The target is a DUF1579 domain-containing protein from unclassified Planctomycetota.

Target sequence: MDSHMPAPGPLHQRLGALTGHWAGPEHMQPSPWSPEPQTRRGAIRGRMLDGFFVITEYEQTDDSGAVTFRGHGVYSVDPETDECLMYWFDSMGGKGGTARGGFDGNRLVFENSSPMGKHRYAYTFEDGLTVFEMAMAPEGGEWTTLMRGEYAAVD

Starting nanobody, numbered sequentially along the chain: QVQLQESGGGLVQAGGSLRLSCAVSGSSVSDLAVGWYRQAPGKQREFVASIITAVLIIYRDSVKGRFTISRDNAKNTVYLQMNSLKPEDTAVYYCNAGPLLVILLNEDYRYWGQGTQVTVSS

A model of the two together, with the target as the first chain:
């Protein structure tokens, strides 16, 4: 009879794609206040905790180098369903949020919902490049990408 | 810091109209989405309408066709035009604002105004 202690599995190992130091440009849809698309820079630092969790720190800066937003992410696998989990907290405070999803090839997709519709957070992993996209779709409507980040590995 | 000030509430008979205003001050950060929520006595706060990007606007189903959200960028103001008002639209209306990264994952952390009372009599 084997141990009853839980152990990390292949999906936990795949979440390792979020580890390391990543940075690059971010492109945001024009806001309600300005017709011009906006750019920022993002930096993501991720580390593995005991093979089960990836812990990330995110920082966004504007063209002047001023920090405009900070986030903290925790990524794992639901042991009951084998879905990937994302827990998110940020510099706006509050009680945080969650999303669930999984891998489709080299793409890790999380979704959640609100009264505004469905929300999607997708990471695409390529050699030396991670692409992040954030999108939403109103009920019965089309998906609109709100933000796209392209991050290169940083040493 | 962002501050929000609602105005335009009041007492109106069923079938009437009101226009709410949400003036945004303290920040000209152009990445803020703006929305309207409402809360009736004894009920949870509920989503009404939001302008997420320059072109992406979302309405609660029960207000579609009756309410219109719009903006005046020169005045840093978002409006909620409410037509064909019903007694069930009676509530305190709140505007809120937040960066796109927050409004999808962490709704509770938007900037909030103090609210404006809308009362629709039968």
């Amino acid at each position: 009879m084997d141990s009853h202690m839980p152990a990390p599995g292949p999906l936990h190992q795949r979440l390792g794609a979020l580890t390391g130091h990543w940075a690059g440009p971010e492109h945001m849809q024009p806001s309600p206040w300005s017709p011009e698309p906006q750019t920022r820079r993002g930096a993501i630092r991720g580390r593995m905790l005991d093979g089960f969790f990836v812990i990330t720190e995110y920082e966004q800066t504007d063209d002047s180098g001023a920090v405009t937003f900070r986030g903290h992410g925790v990524y794992s696998v639901d042991p009951e369903t084998d879905e990937c989990l994302m827990y998110w907290f940020d510099s706006m405070g509050g009680k945080g949020g969650t999303a669930r999803g999984g891998f489709d090839g080299n793409r890790l997709v999380f979704e959640n919902s609100s009264p505004m519709g469905k929300h999607r957070y997708a990471y695409t992993f390529e050699d030396g490049l991670t692409v992040f996209e954030m999108a939403m779709a109103p009920e019965g409507g089309e998906w609109t990408t709100l933000m796209r980040g392209e991050y290169a590995a940083v040493d | 810091q962002v501050q929000l000030q609602e105005s335009g509430g009041g007492l109106v008979q069923a079938g009437g109209s009101l226009r709410l205003s949400c003036a945004v001050s303290g920040s000209s950060v152009s990445d803020l989405a703006v929305g309207w929520y409402r809360q009736a006595p004894g009920k949870q706060r509920e989503f009404v309408a939001s302008i997420i990007t320059a072109v992406l606007i979302i309405y609660r189903d029960s207000v579609k066709g009756r309410f219109t959200i719009s903006r005046d960028n020169a005045k840093n103001t978002v409006y909620l035009q409410m037509n064909s008002l019903k007694p069930e639209d009676t509530a305190v209306y709140y505007c809120n604002a937040g960066p796109l990264l927050v409004i999808l994952l962490n709704e509770d952390y938007r900037y909030w105004g103090q609210g404006t009372q809308v009362t629709v009599s039968s």

Nothing here comes from a binding experiment: every structure and every effect is a prediction.

Q: What does the swap V55G do in the binder's CDR2?

A: It is predicted to destabilize the complex greatly. Val55 has no steady target contact, and Gly55 only grazes the target's Ser31, Pro32 and Trp33. Yet binder contacts vanish elsewhere, including Val24 against target Trp33 and the salt bridge from Asp31 to target Arg40. Flexible glycine may unsettle the neighbouring loops. The starting design remains the current lead.

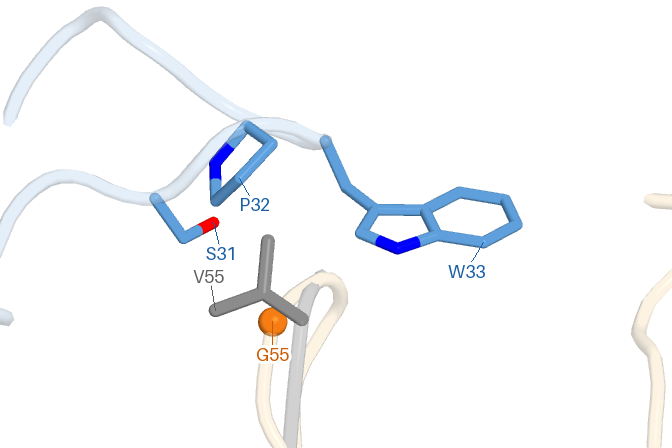
V55G beside target Ser31, Pro32 and Trp33, with the old side chain gray, the new one orange and target residues blue. In every panel, a dashed line is a polar contact in that particular model; the text follows the consensus of the predictions, so the two can differ.

Q: How does V102S, a small polar residue in CDR3, fare?

A: The modelled interface improves, and this mutant becomes the current lead. Like valine, Ser102 rests against target Phe69 and Met92, but it adds a hydrogen bond to target Asp90. A hydroxyl probably suits this border between hydrophobic and charged surface.

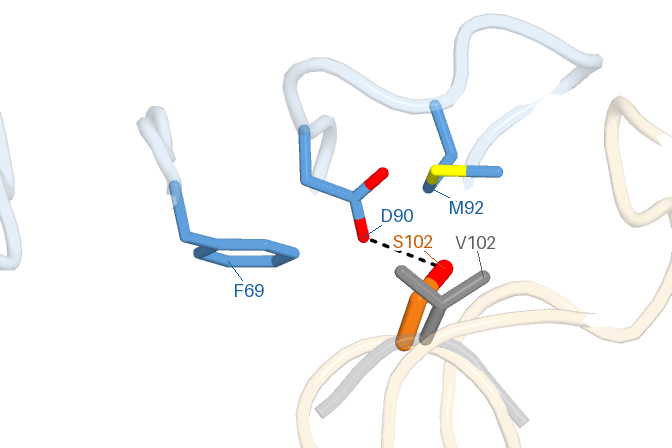
V102S with target Phe69, Asp90 and Met92.

Q: What follows from two aromatic swaps, L56F in CDR2 and L105Y in CDR3?

A: The predicted effect is strongly negative. Phe56 keeps target Met136 and reaches Pro138, Thr144 and Leu146. But the binder shifts, and Tyr105 lies against target Met116 and His119, away from Met86, Trp88 and Tyr121, where leucine sits. This mutant alone cannot apportion the blame.

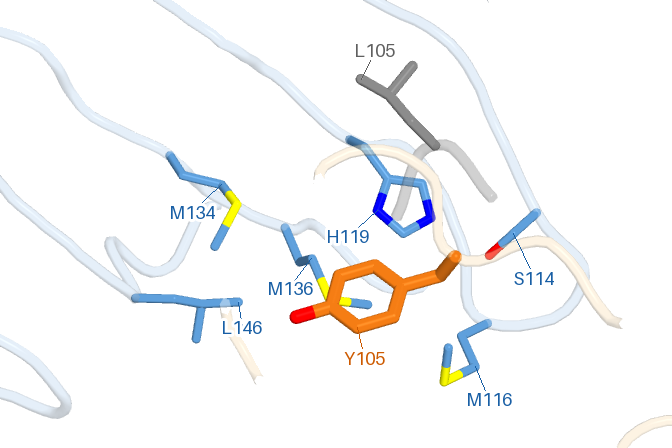
L105Y near target Met116 and His119, with the old binder laid onto the new pose.

Q: And L105Y by itself?

A: It is predicted to be very damaging even alone. Tyr105 retains target Trp88 and Tyr121 but not Met86, and binder Pro99 loses target Phe69. The larger, polar-tipped ring may fit this hydrophobic patch less well than leucine.

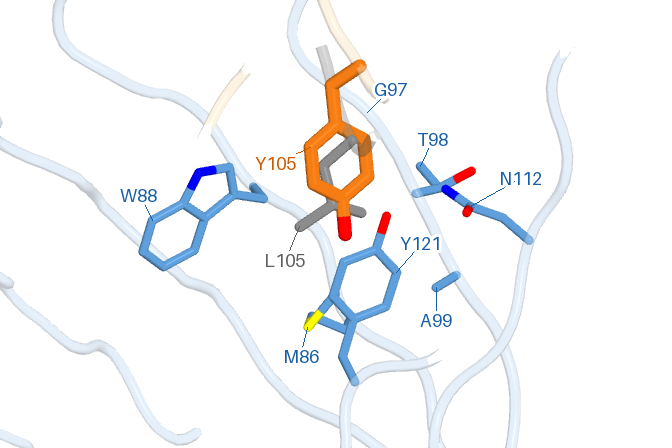
L105Y among target Met86, Trp88 and Tyr121.

Q: What happens when D31R reverses a charge in CDR1?

A: The modelled interface deteriorates sharply. Binder Asp31 forms a salt bridge with target Arg40, whereas Arg31 puts a second positive charge beside it. Repulsion probably outweighs a new hydrogen bond to target Gln60.

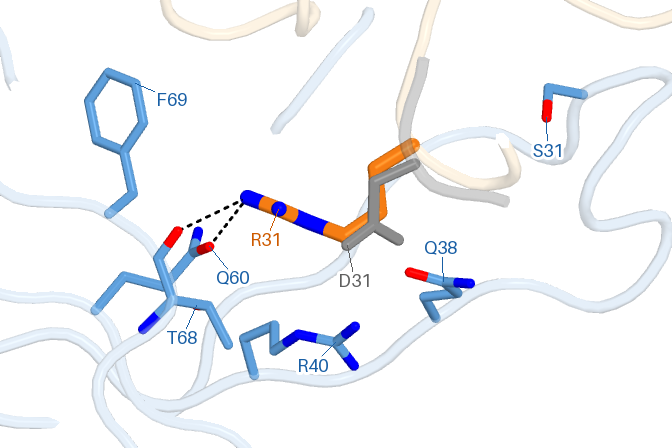
D31R with target Arg40 and Gln60.

Q: What about L105H together with N106Y in CDR3?

A: The pair is predicted to be tolerated, with no clear gain, so the current lead stays. His105 leaves leucine's hydrophobic patch and takes over the hydrogen bond to target Asp90 from binder Asn106. Tyr106 lies against target Ser114 and Met116. The rearranged contacts may repay what is lost.

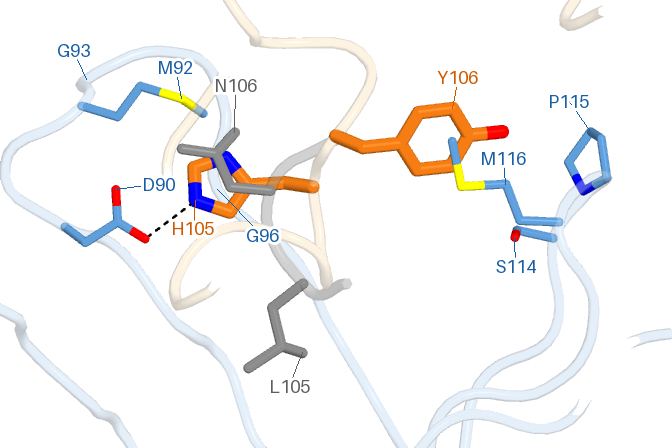
L105H and N106Y with target Asp90, Met92, Ser114 and Met116.

Q: How does the complex respond to L104S in CDR3?

A: This swap is predicted to destabilize it severely. Leu104 nestles against target His119, Tyr121, Met134, Met136 and Leu146, and its backbone hydrogen-bonds to the first two. Ser104 holds no lasting contact, and the binder moves, its Val24 and Val29 losing target Trp33. The leucine appears to be a hydrophobic anchor.

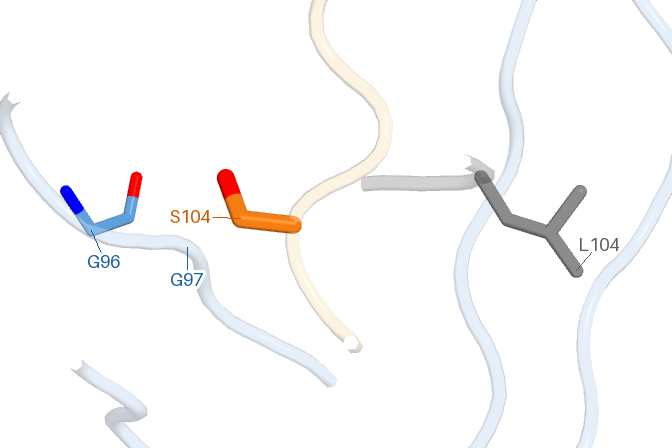
L104S near target Gly96 and Gly97, with the old binder laid onto the new pose.

Q: Suppose CDR2 takes both I51G and L56Y?

A: The predicted effect is negative, and large. Tyr56 keeps target Met136 and adds contacts, including a hydrogen bond to the backbone of target Met116. Gly51, however, only brushes target Pro32, against which isoleucine sits, and binder Val29 and Leu32 lose their backbone hydrogen bonds to target Trp33. A looser hold on that loop may be the cause, though neither swap is isolated.

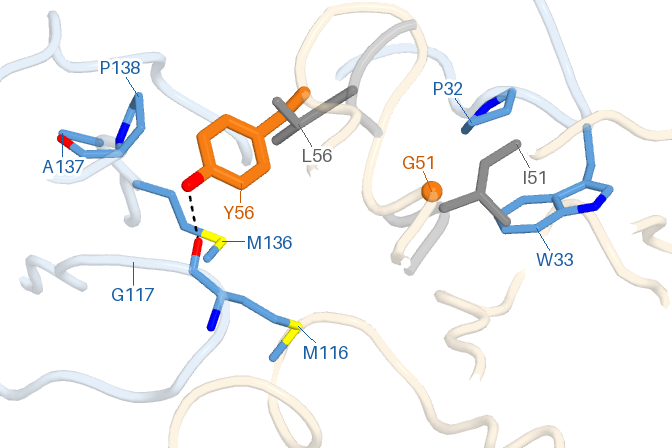
I51G and L56Y with target Pro32, Trp33, Met116 and Met136.

Q: What does an acidic residue in CDR3, L100D, bring?

A: It is predicted to be highly damaging. Leu100 touches target Met28 and Leu146, both hydrophobic. The mutant cannot be placed reliably on the target, so its contacts are unknown. The cost of stripping water from a charge in such surroundings is a plausible explanation.

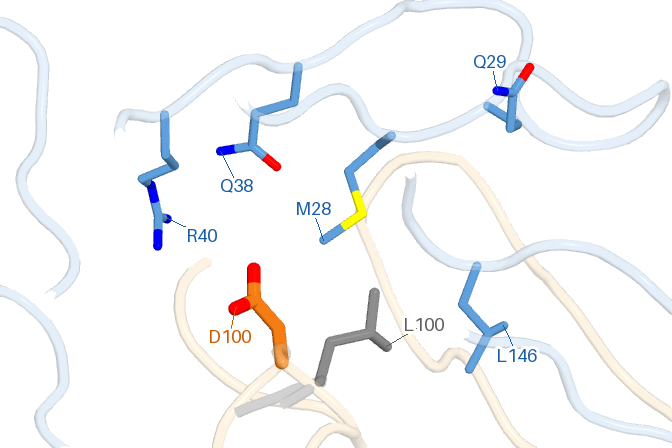
L100D with target Met28, Arg40 and Leu146.

Q: Where does I58W in CDR2 lead?

A: To a strongly negative predicted effect. Ile58 fits against target Met116, Met136 and Pro138, while with tryptophan no dependable binding arrangement emerges. Both residues are hydrophobic, so the trouble may lie in the ring's bulk.

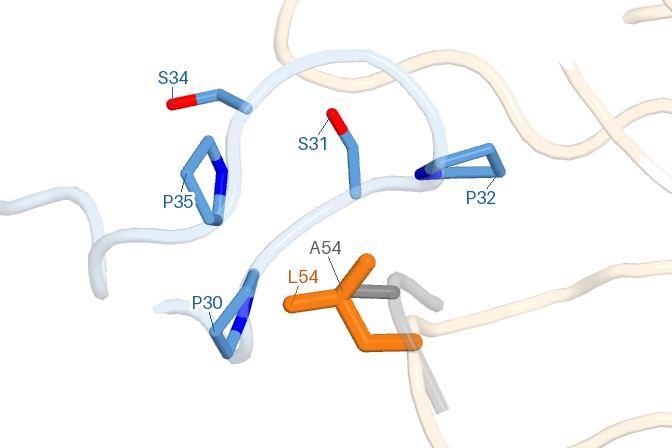
I58W with target Met116, Met136 and Pro138.

Q: What does A54L do in the same loop?

A: The modelled interface deteriorates. Ala54 touches target Pro30 and shares a backbone-to-backbone hydrogen bond with it. Leu54 reaches target Pro35 too, but the bond is gone. The larger side chain may hold the two backbones apart.

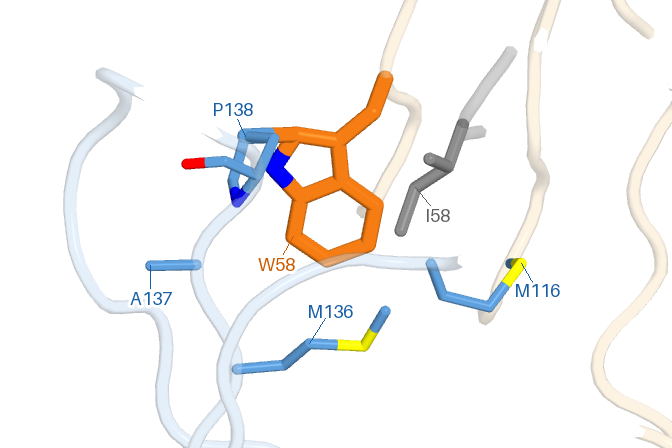
A54L with target Pro30 and Pro35.

Q: How does L104E fare in CDR3?

A: It is predicted to destabilize the complex. Glu104 abandons leucine's partners and hydrogen-bonds to the backbone of target Lys95 and Gly96 as the binder shifts. As with serine, the hydrophobic anchor seems lost, though the new bonds may explain the smaller penalty.

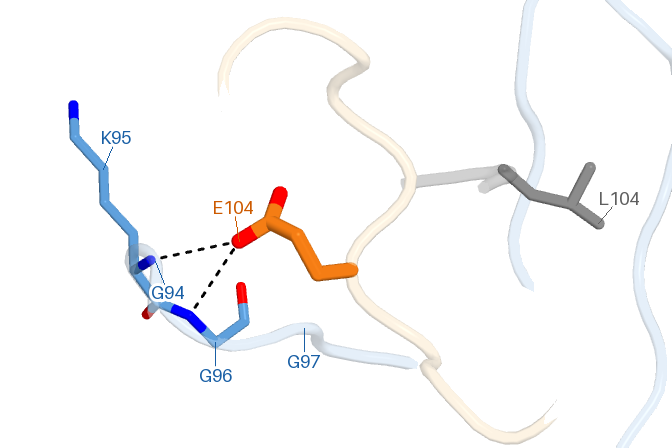
L104E near target Lys95 and Gly96, with the old binder laid onto the new pose.

Q: And L104M at that position?

A: The predicted effect is about neutral, and the current lead is kept. Met104 preserves leucine's packing and backbone hydrogen bonds and adds target Ala135, while some packing is lost elsewhere. Taken with serine and glutamate, this suggests that the site needs a sizeable nonpolar side chain.

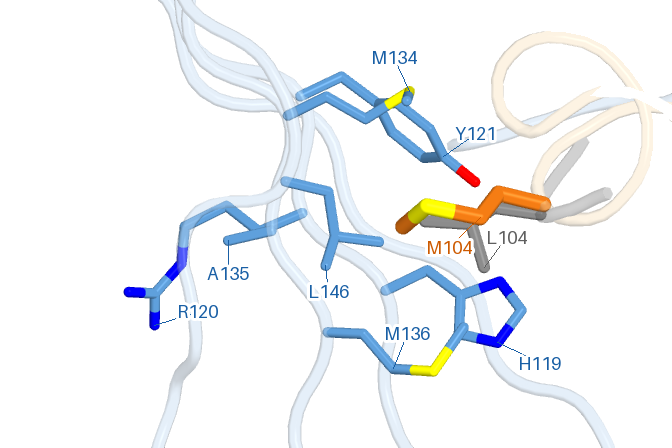
L104M with target His119, Tyr121, Met134, Ala135, Met136 and Leu146.

Q: What if D31S removes the charge at this CDR1 position?

A: The swap is predicted to be tolerated, without displacing the current lead. The binder's Ser31 merely skims target Arg40 and nearby residues, and the salt bridge disappears. That bridge therefore seems dispensable, which points to the added positive charge or bulk as the trouble with D31R.

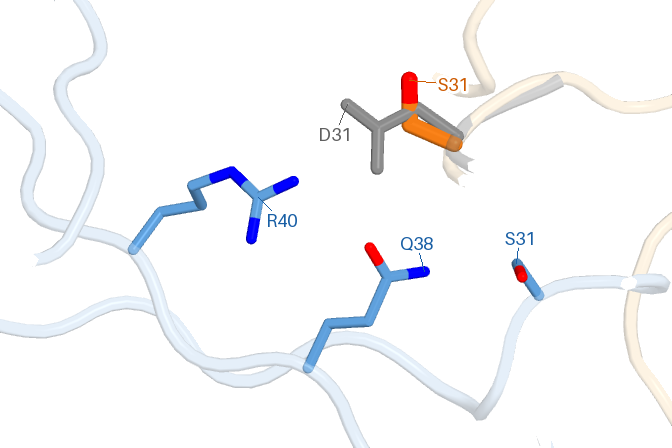
D31S with target Ser31, Gln38 and Arg40.

Q: What comes of pairing L32Y in CDR1 with L105P in CDR3?

A: The combination is predicted to be damaging. Tyr32 keeps the backbone hydrogen bond to target Trp33, while Pro105 trades target Met86, Trp88 and Tyr121 for Asn112, Ser114 and His119. Lost hydrophobic packing and proline's rigid backbone are suspects, but the two swaps are not tested separately.

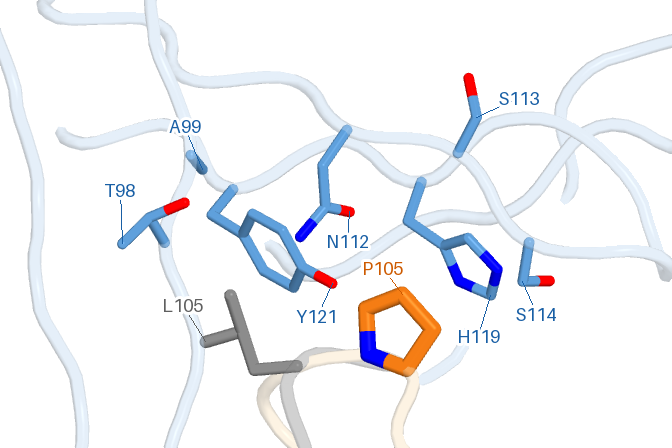
L105P with target Asn112, Ser114, His119 and Tyr121.

Q: What happens when E107G and D108N remove two negative charges from CDR3?

A: Together they are predicted to stabilize the complex, and the mutant becomes the current lead. Glu107 only grazes target Ser114 and Pro115, and Gly107 has no steady partner. Where Asp108 lies against target Gly94 and Lys95, Asn108 hydrogen-bonds to the backbone of target Met92. The new bond, a freer loop or less charge near target Asp90 could each contribute, so neither swap takes the credit alone.

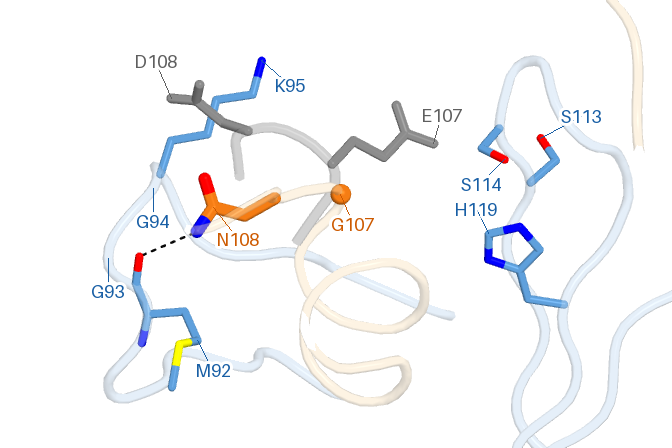
E107G and D108N with target Met92, Gly94, Lys95 and Ser114.

The best design overall carries V102S, E107G and D108N. Its interface is modelled with confidence and is predicted to be far better than that of the start.

Final sequence: QVQLQESGGGLVQAGGSLRLSCAVSGSSVSDLAVGWYRQAPGKQREFVASIITAVLIIYRDSVKGRFTISRDNAKNTVYLQMNSLKPEDTAVYYCNAGPLLSILLNGNYRYWGQGTQVTVSS

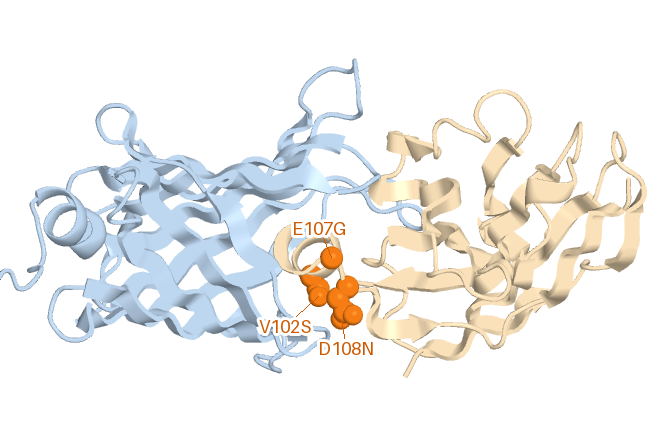
The final complex, with the target pale blue, the binder pale orange and the side chains that differ from the start as orange spheres.

What, then, does this target want from a binder? The predictions favor a CDR3 that lays hydrophobic side chains on the target's strands: leucine or methionine at 104, with Leu101 and Leu105 alongside. Leucine is also preferred to aspartate at 100, although it has no steady contact in the final model. Around target Asp90 and the adjoining loop, they favor neutral hydrogen-bonding residues, here Ser102, Asn106 and Asn108, the last accompanied by Gly107.

Elsewhere, they favor keeping binder Ile58 against target Met116, Met136 and Pro138, and preserving the hold of CDR1, CDR2 and the framework on the target loop from Pro30 to Trp33, with a small residue at binder position 54. Aspartate or serine serves at 31. In the binder, they argue against arginine at 31, glycine at 55, tryptophan at 58, polar residues at 104 and tyrosine at 105.